Mutating a minibinder against RecX

A lone tryptophan sat among the arginines, leucines and acidic residues of this site on RecX, a regulatory protein from Actinomycetota. All structures and outcomes here came from computation, not measurement.

Target: MEELLEEPGILLGSSLFSKERGPRELNDEEYQALARRMALDRLARRSHSCGELRAAFAKRAIPTEIGEEIIMALTRSNLLDDGEFARAWRDSRMRSRGLAPRVIARELREKGIDADLILEVIAEVSSESEEEALTELLAKKMRSLRPGDRKKQERALLGFLMRKGHRGDRAGQAVRTALHDFYSTQ

Starting binder: MSEEEPKITREEFEKAKKELEEYLLALLEEYRRPGPSPGSLNPERAVKVFKALVEELRKLVKQ

Folding the sequences together gives this model.
């Protein structure tokens, strides 16, 4: 993950945007400029949720009211969009980690995404898409499987799927089918 | 008390702008690669952010 780790001088490091330990006391205009530049620097590296920017502002001791003004301005300029962030996060987590919607919803709450937006984003996931994610996740896990204690393997695979948020009859049926197929091709 | 922000020379600004352009191009190229792309990047938004950063740097150029 990290194609954004190396910044060849994007803010020129050293105090160009007051990124060092900053002045002790800034006036409101100075805090506004700092917050805007911090946000833009972060957004140039990757997309962010509003919640992620709030956390960054709090760590830098930017007054809450000023941070919210900057977030609002960036949203109006279409430089921030929690809906786009949430959908990209959902799609990436389903595709790369095979997470079920309930786990993705928890991750989005941790990113500070509004509850109504989370519900909307998760509701867009069809049962077919969720099943595809489960099947692909399991197929990847089965590639490293070797013959052995089938009951123990079933329990381990079920635990793995449960940690990814896949529960109930669907997960159980998928595991049993995968193990059946695996041992049928020995 | 208000404290004047650091200023940069025109040469420093052009150098920083060029580095940002190179960085943006690398990001856009990564977006075009087939396959999973964690932390997805919206190309149109990335260009807008780049332009906003360049304008912030321009405010720091010495007269």
């Amino acid at each position: 993950m990290e194609e954004l780790l190396e910044e060849p001088g994007i803010l020129l490091g050293s105090s160009l945007f007051s990124k060092e330990r900053g002045p002790r006391e800034l006036n409101d205009e100075e805090y506004q400029a700092l917050a805007r530049r911090m946000a833009l620097d972060r957004l140039a590296r990757r997309s962010h949720s509003c919640g992620e920017l709030r956390a960054a502002f709090a760590k830098r001791a930017i007054p809450t009211e000023i941070g919210e003004e900057i977030i609002m301005a960036l949203t109006r300029s279409n430089l921030l969009d929690d809906g786009e962030f949430a959908r990209a996060w959902r799609d990436s987590r389903m595709r790369s980690r095979g997470l079920a919607p309930r786990v993705i919803a928890r991750e989005l709450r941790e990113k500070g995404i509004d509850a109504d937006l989370i519900l909307e984003v998760i509701a867009e996931v069809s049962s077919e898409s969720e099943e595809e994610a489960l099947t692909e996740l399991l197929a990847k896990k089965m590639r490293s499987l070797r013959p052995g204690d089938r009951k123990k393997q079933e329990r381990a695979l079920l635990g793995f799927l449960m940690r990814k948020g896949h529960r109930g009859d669907r997960a159980g049926q998928a595991v049993r089918t995968a193990l059946h197929d695996f041992y049928s091709t020995q | 008390m208000s404290e004047e922000e650091p200023k940069i020379t025109r040469e420093e600004f052009e150098k920083a702008k060029k580095e940002l352009e190179e960085y943006l191009l690398a990001l856009l190229e990564e977006y075009r690669r087939p396959g999973p792309s964690p932390g997805s990047l919206n190309p149109e938004r990335a260009v807008k952010v780049f332009k906003a950063l360049v304008e912030e740097l321009r405010k720091l150029v010495k007269q």

The 63-residue binder had two helices joined by a loop, with the second helix making most of the initial contacts. Each mutant was compared with the baseline, meaning the best design so far.

1. With E30N+R45Y, the binder was predicted to underperform the baseline. Binder Arg45, in the second helix, had hydrogen-bonded to target Asn78 and formed salt bridges with Asp81 and Glu84. Tyrosine lay against target Ser47 and Leu79, but the pose shifted and the salt bridges vanished, a likely cost of removing the charge. Position 30 made no steady contact either way.

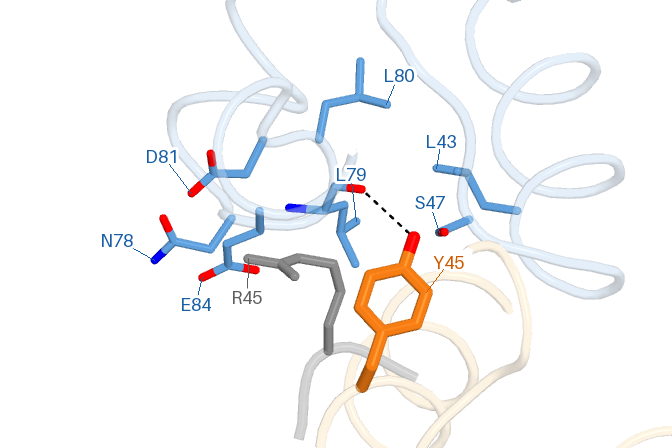
R45Y near target Asn78, Leu79, Asp81 and Glu84, with the old side chain gray, the new one orange and target residues blue. Here and below, any dashes link polar atoms that lie close in one sampled model; the text follows the consensus of the predictions, so the two can differ.

2. A16V+L57E, compared with the baseline, was predicted to reduce affinity sharply, and gave no reliable pose. Binder Leu57 had rested on target Leu16, a greasy surface probably ill suited to a carboxylate. Binder Ala16 had no steady target contact, though valine could have disturbed the first helix.

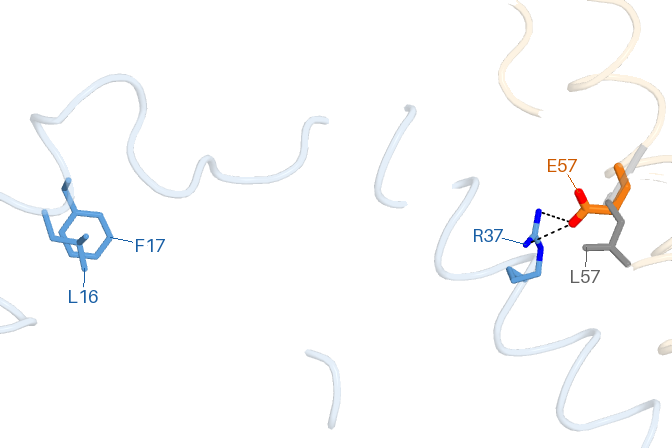
L57E beside target Leu16, Phe17 and Arg37.

3. E3W+L20M was neutral for predicted binding. In the binder's N-terminal tail, tryptophan reached target Arg24, Leu26 and Glu30, where glutamate had made no lasting contact. Position 20, in the first helix, stayed clear of the target. The added packing brought no evident gain, and neither mutation was kept.

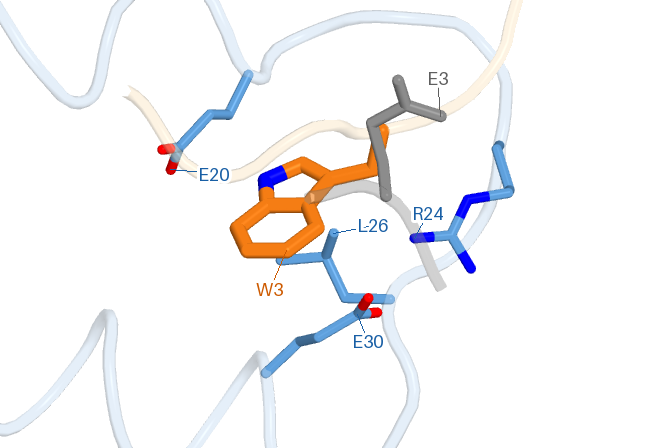
E3W near target Arg24, Leu26 and Glu30, with the old binder laid onto the new pose.

4. K48P+L57M destabilized the modelled complex. Binder Lys48 had packed against target Leu79, which proline only grazed, and methionine merely brushed target Leu16 and Phe17. Binder Arg45 also lost a hydrogen bond to target Asn78. Proline tends to distort helices, but looser packing at either position could have contributed.

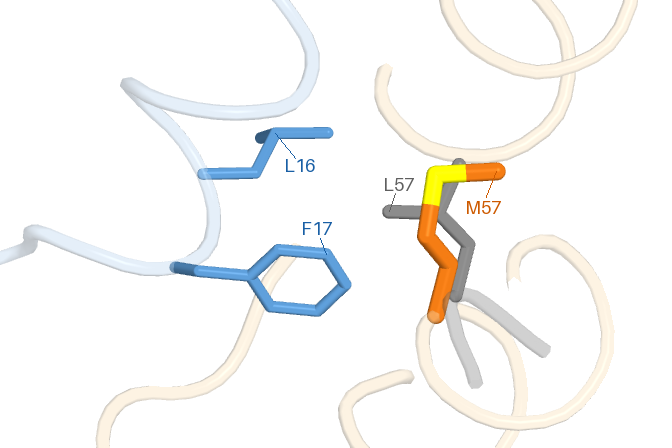
L57M beside target Leu16 and Phe17.

5. Following E30D+A52P, the binder was expected to bind much less tightly, and no trustworthy pose emerged. Binder Ala52 had sat against target Leu40, midway along the second helix, where proline would interrupt backbone hydrogen bonding. That seemed a likelier cause than shortening binder Glu30, which had no steady partner.

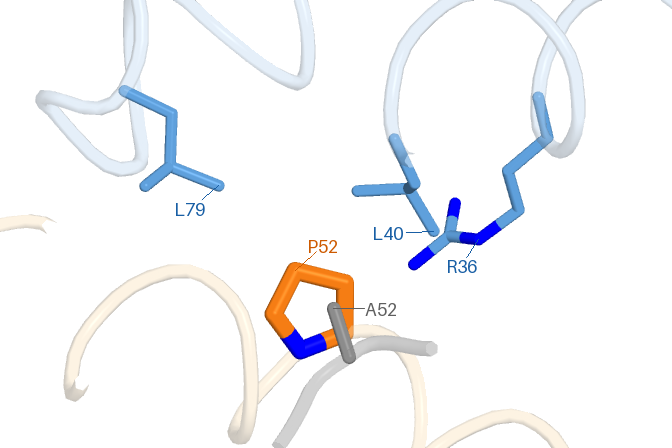
A52P near target Arg36, Leu40 and Leu79.

6. Basically, E56D+L60A pushed predicted binding far downward, leaving the pose uncertain. Binder Glu56 had formed salt bridges with target Arg36 and Arg37, while Leu60 had covered target Phe17 and Arg37. Both replacements were shorter, so this end of the helix may have lost both electrostatic reach and hydrophobic contact.

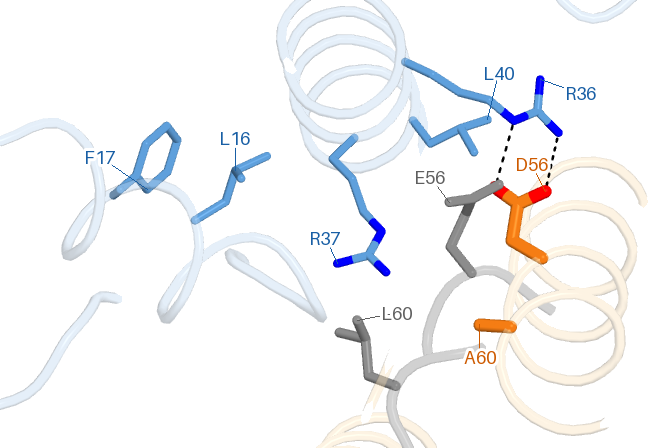
E56D+L60A facing target Phe17, Arg36 and Arg37.

7. With L20Y+V49W, the binder fell far short of the baseline in predicted binding and had no convincing placement. Binder Val49 had nestled among target Leu43, Ala44 and Leu79, probably too tight a space for tryptophan. Tyrosine at binder position 20, previously out of steady contact, could also have caused crowding.

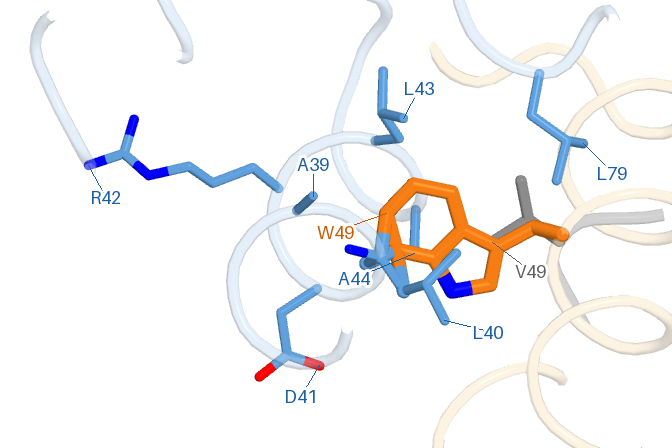
V49W among target Leu43, Ala44 and Leu79.

8. S2G+E56D was predicted to preserve the baseline's affinity. Binder Asp56 kept the salt bridge to target Arg36 but no longer reached Arg37, and the tail mutation made no steady contact. Since aspartate was tolerated here, the failure of mutant 6 pointed toward L60A, alone or in combination. The baseline stayed as it was.

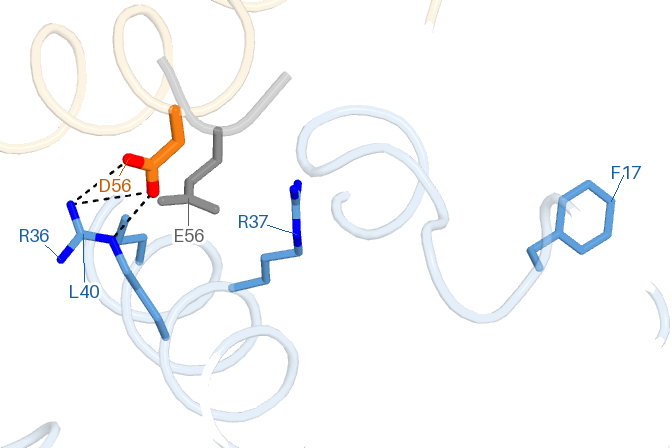
E56D near target Arg36 and Arg37.

9. M1K+E19F was strongly unfavorable for predicted binding, with no dependable pose. Binder Glu19, in the first helix, had only skimmed target Pro8 and Ile10, and Met1 had no steady partner. An aromatic ring might have crowded that target loop, but such light contacts did not explain so large a drop.

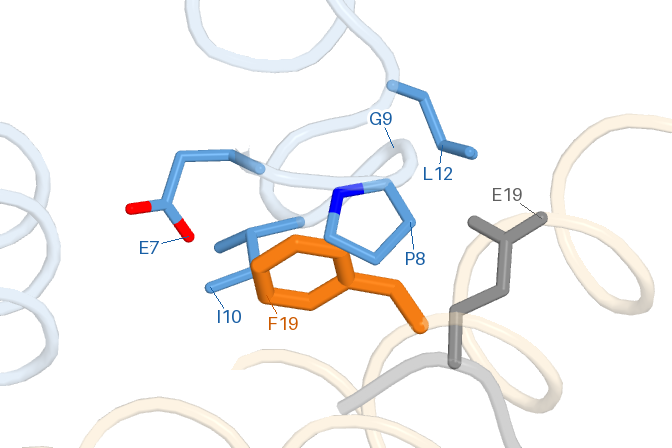
E19F near target Pro8 and Ile10, with the mutant laid onto the earlier pose.

10. L27I+E30K left the complex's predicted stability about unchanged. Binder Leu27 had lightly touched target Ala44 and Arg45; isoleucine brushed only Ala44, and Lys30 found no steady partner. In the connecting loop, binder Pro38 gained packing on target Trp89 and Ser92 while Pro36 left Arg95, perhaps an even trade. Neither mutation was retained.

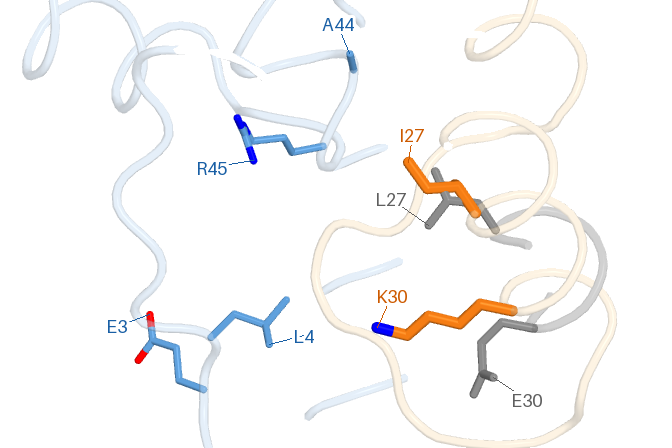
L27I+E30K near target Leu4, Ala44 and Arg45.

11. Following E19Y+R45Y, the binder was expected to hold the target far more weakly, and its placement became unreliable. Binder position 45 again gave up the charge that had paired with target Asp81 and Glu84. Mutant 1 had kept a pose despite that mutation, so suspicion also fell on a second aromatic at position 19, beside target Pro8 and Ile10.

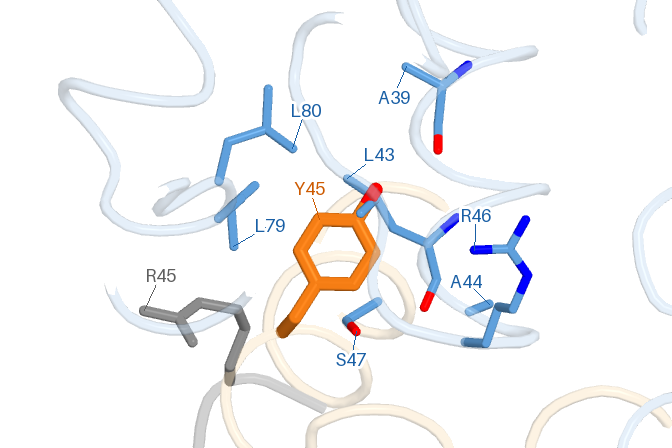
R45Y near target Leu43, Ser47 and Leu79, with the mutant laid onto the earlier pose.

12. Basically, Y23R+G39Y pushed predicted binding upward. Binder Gly39, in the connecting loop, had made no steady contact. Tyrosine packed against target Arg46, Phe85 and Trp89 and hydrogen-bonded to Lys111, while its backbone bonded to Ser47. Binder Arg23 traded the old tyrosine's packing on target Leu4, Pro8 and Arg45 for Ile10, and sat near the like charge of Arg45. The loop's new aromatic contact was the plausible driver, though it was never tested alone. Both mutations entered the baseline.

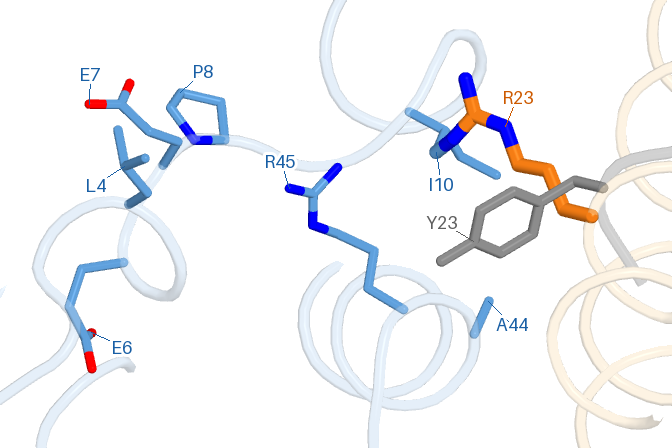
Y23R near target Leu4, Pro8, Ile10 and Arg45.

13. With L27Q+L41Q, the binder was predicted to outperform the new baseline. Binder Leu27 had packed on target Arg45, whereas glutamine hydrogen-bonded to the backbone of Ala44, something leucine's side chain could not do. Binder Gln41 gave up leucine's packing on target Arg46 and Ser47, and the backbone of binder Pro36 gained a hydrogen bond to target Ser92. The polar contacts may have outweighed the lost packing. Both mutations were carried forward.

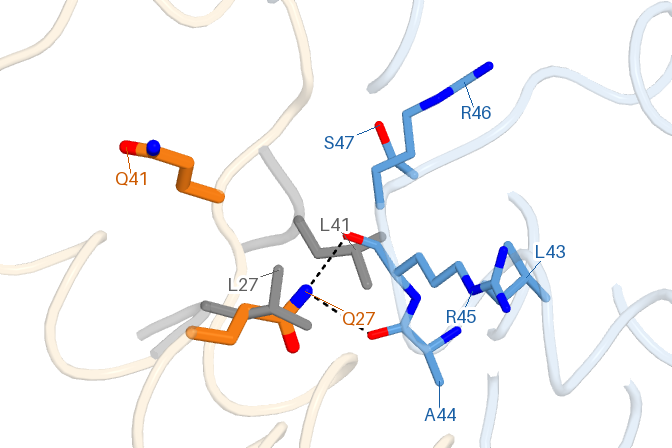
L27Q+L41Q near target Ala44, Arg45, Arg46 and Ser47.

14. P38A+K48R was predicted to lower affinity relative to the baseline. Binder Pro38 had packed on target Trp89 and shared a backbone hydrogen bond with it. Alanine lay against target Glu84 instead, and binder Tyr39 lost target Phe85 and Trp89, suggesting that proline's rigidity had positioned the loop. Binder Arg48 exchanged packing on target Leu79 for a hydrogen bond to the Asn78 backbone.

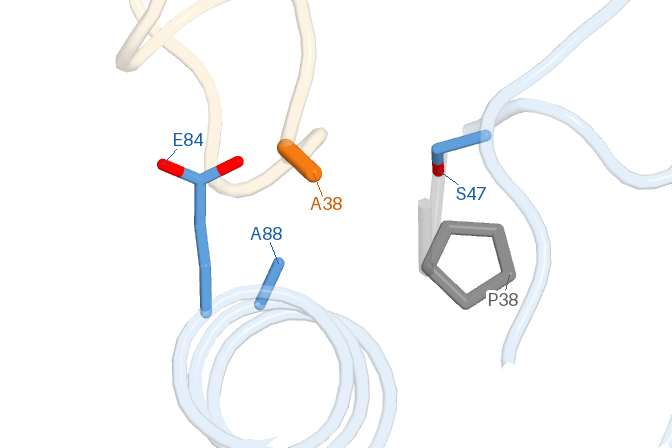
P38A near target Ser47, Glu84 and Ala88, with the old binder laid onto the new pose.

15. K48F+A52Q was very unfavorable for computed binding and yielded no credible pose. Binder Lys48 and Ala52, a helical turn apart, had rested on target Leu79 and Leu40, respectively. A rigid ring and a longer polar side chain may have kept the helix from lying flat, but their effects could not be separated.

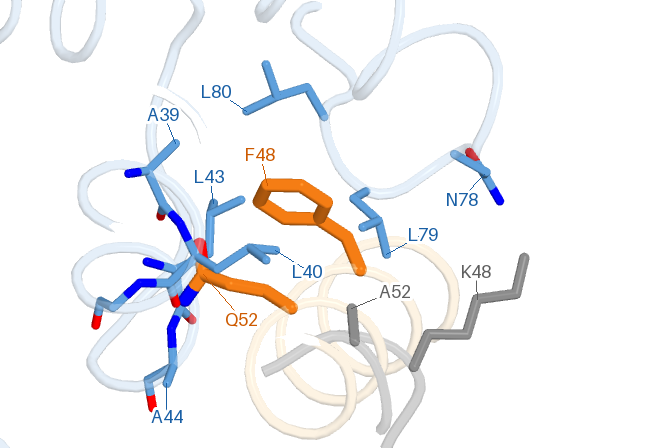
K48F+A52Q near target Leu40 and Leu79, with the mutant laid onto the earlier pose.

The best design overall was mutant 13, carrying Y23R+L27Q+G39Y+L41Q. Its modelled interface was confident, and its predicted binding far exceeded that of the start.

Final binder: MSEEEPKITREEFEKAKKELEERLLAQLEEYRRPGPSPYSQNPERAVKVFKALVEELRKLVKQ

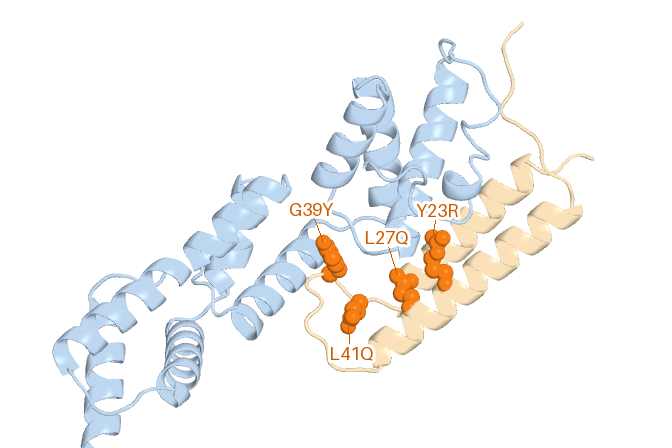
The final complex, with the target pale blue, the binder pale orange and side chains differing from the start as orange spheres.

With mutations always tested in pairs, individual preferences remained inferences. Along the binder's second helix, the predictions favored Arg45 facing target Asp81 and Glu84, Lys48 over Leu79, and compact Val49 and Ala52 against Leu43, Ala44 and Leu40. Further along, they favored an acid at 56 near target Arg36, and leucines at 53, 57 and 60 over the patch formed by target Leu11, Phe17 and Leu40.

In the connecting loop, they favored Pro38 and Tyr39 against the target's Phe85 and Trp89 surface, with glutamine tolerated at 41. In the first helix, they favored Gln27 reaching the target's Ala44 backbone. The changes they argued against were proline within the second helix, bulkier side chains at 48, 49 or 52, an acid at 57, a shortened Leu60, and aromatics at 19 or 45.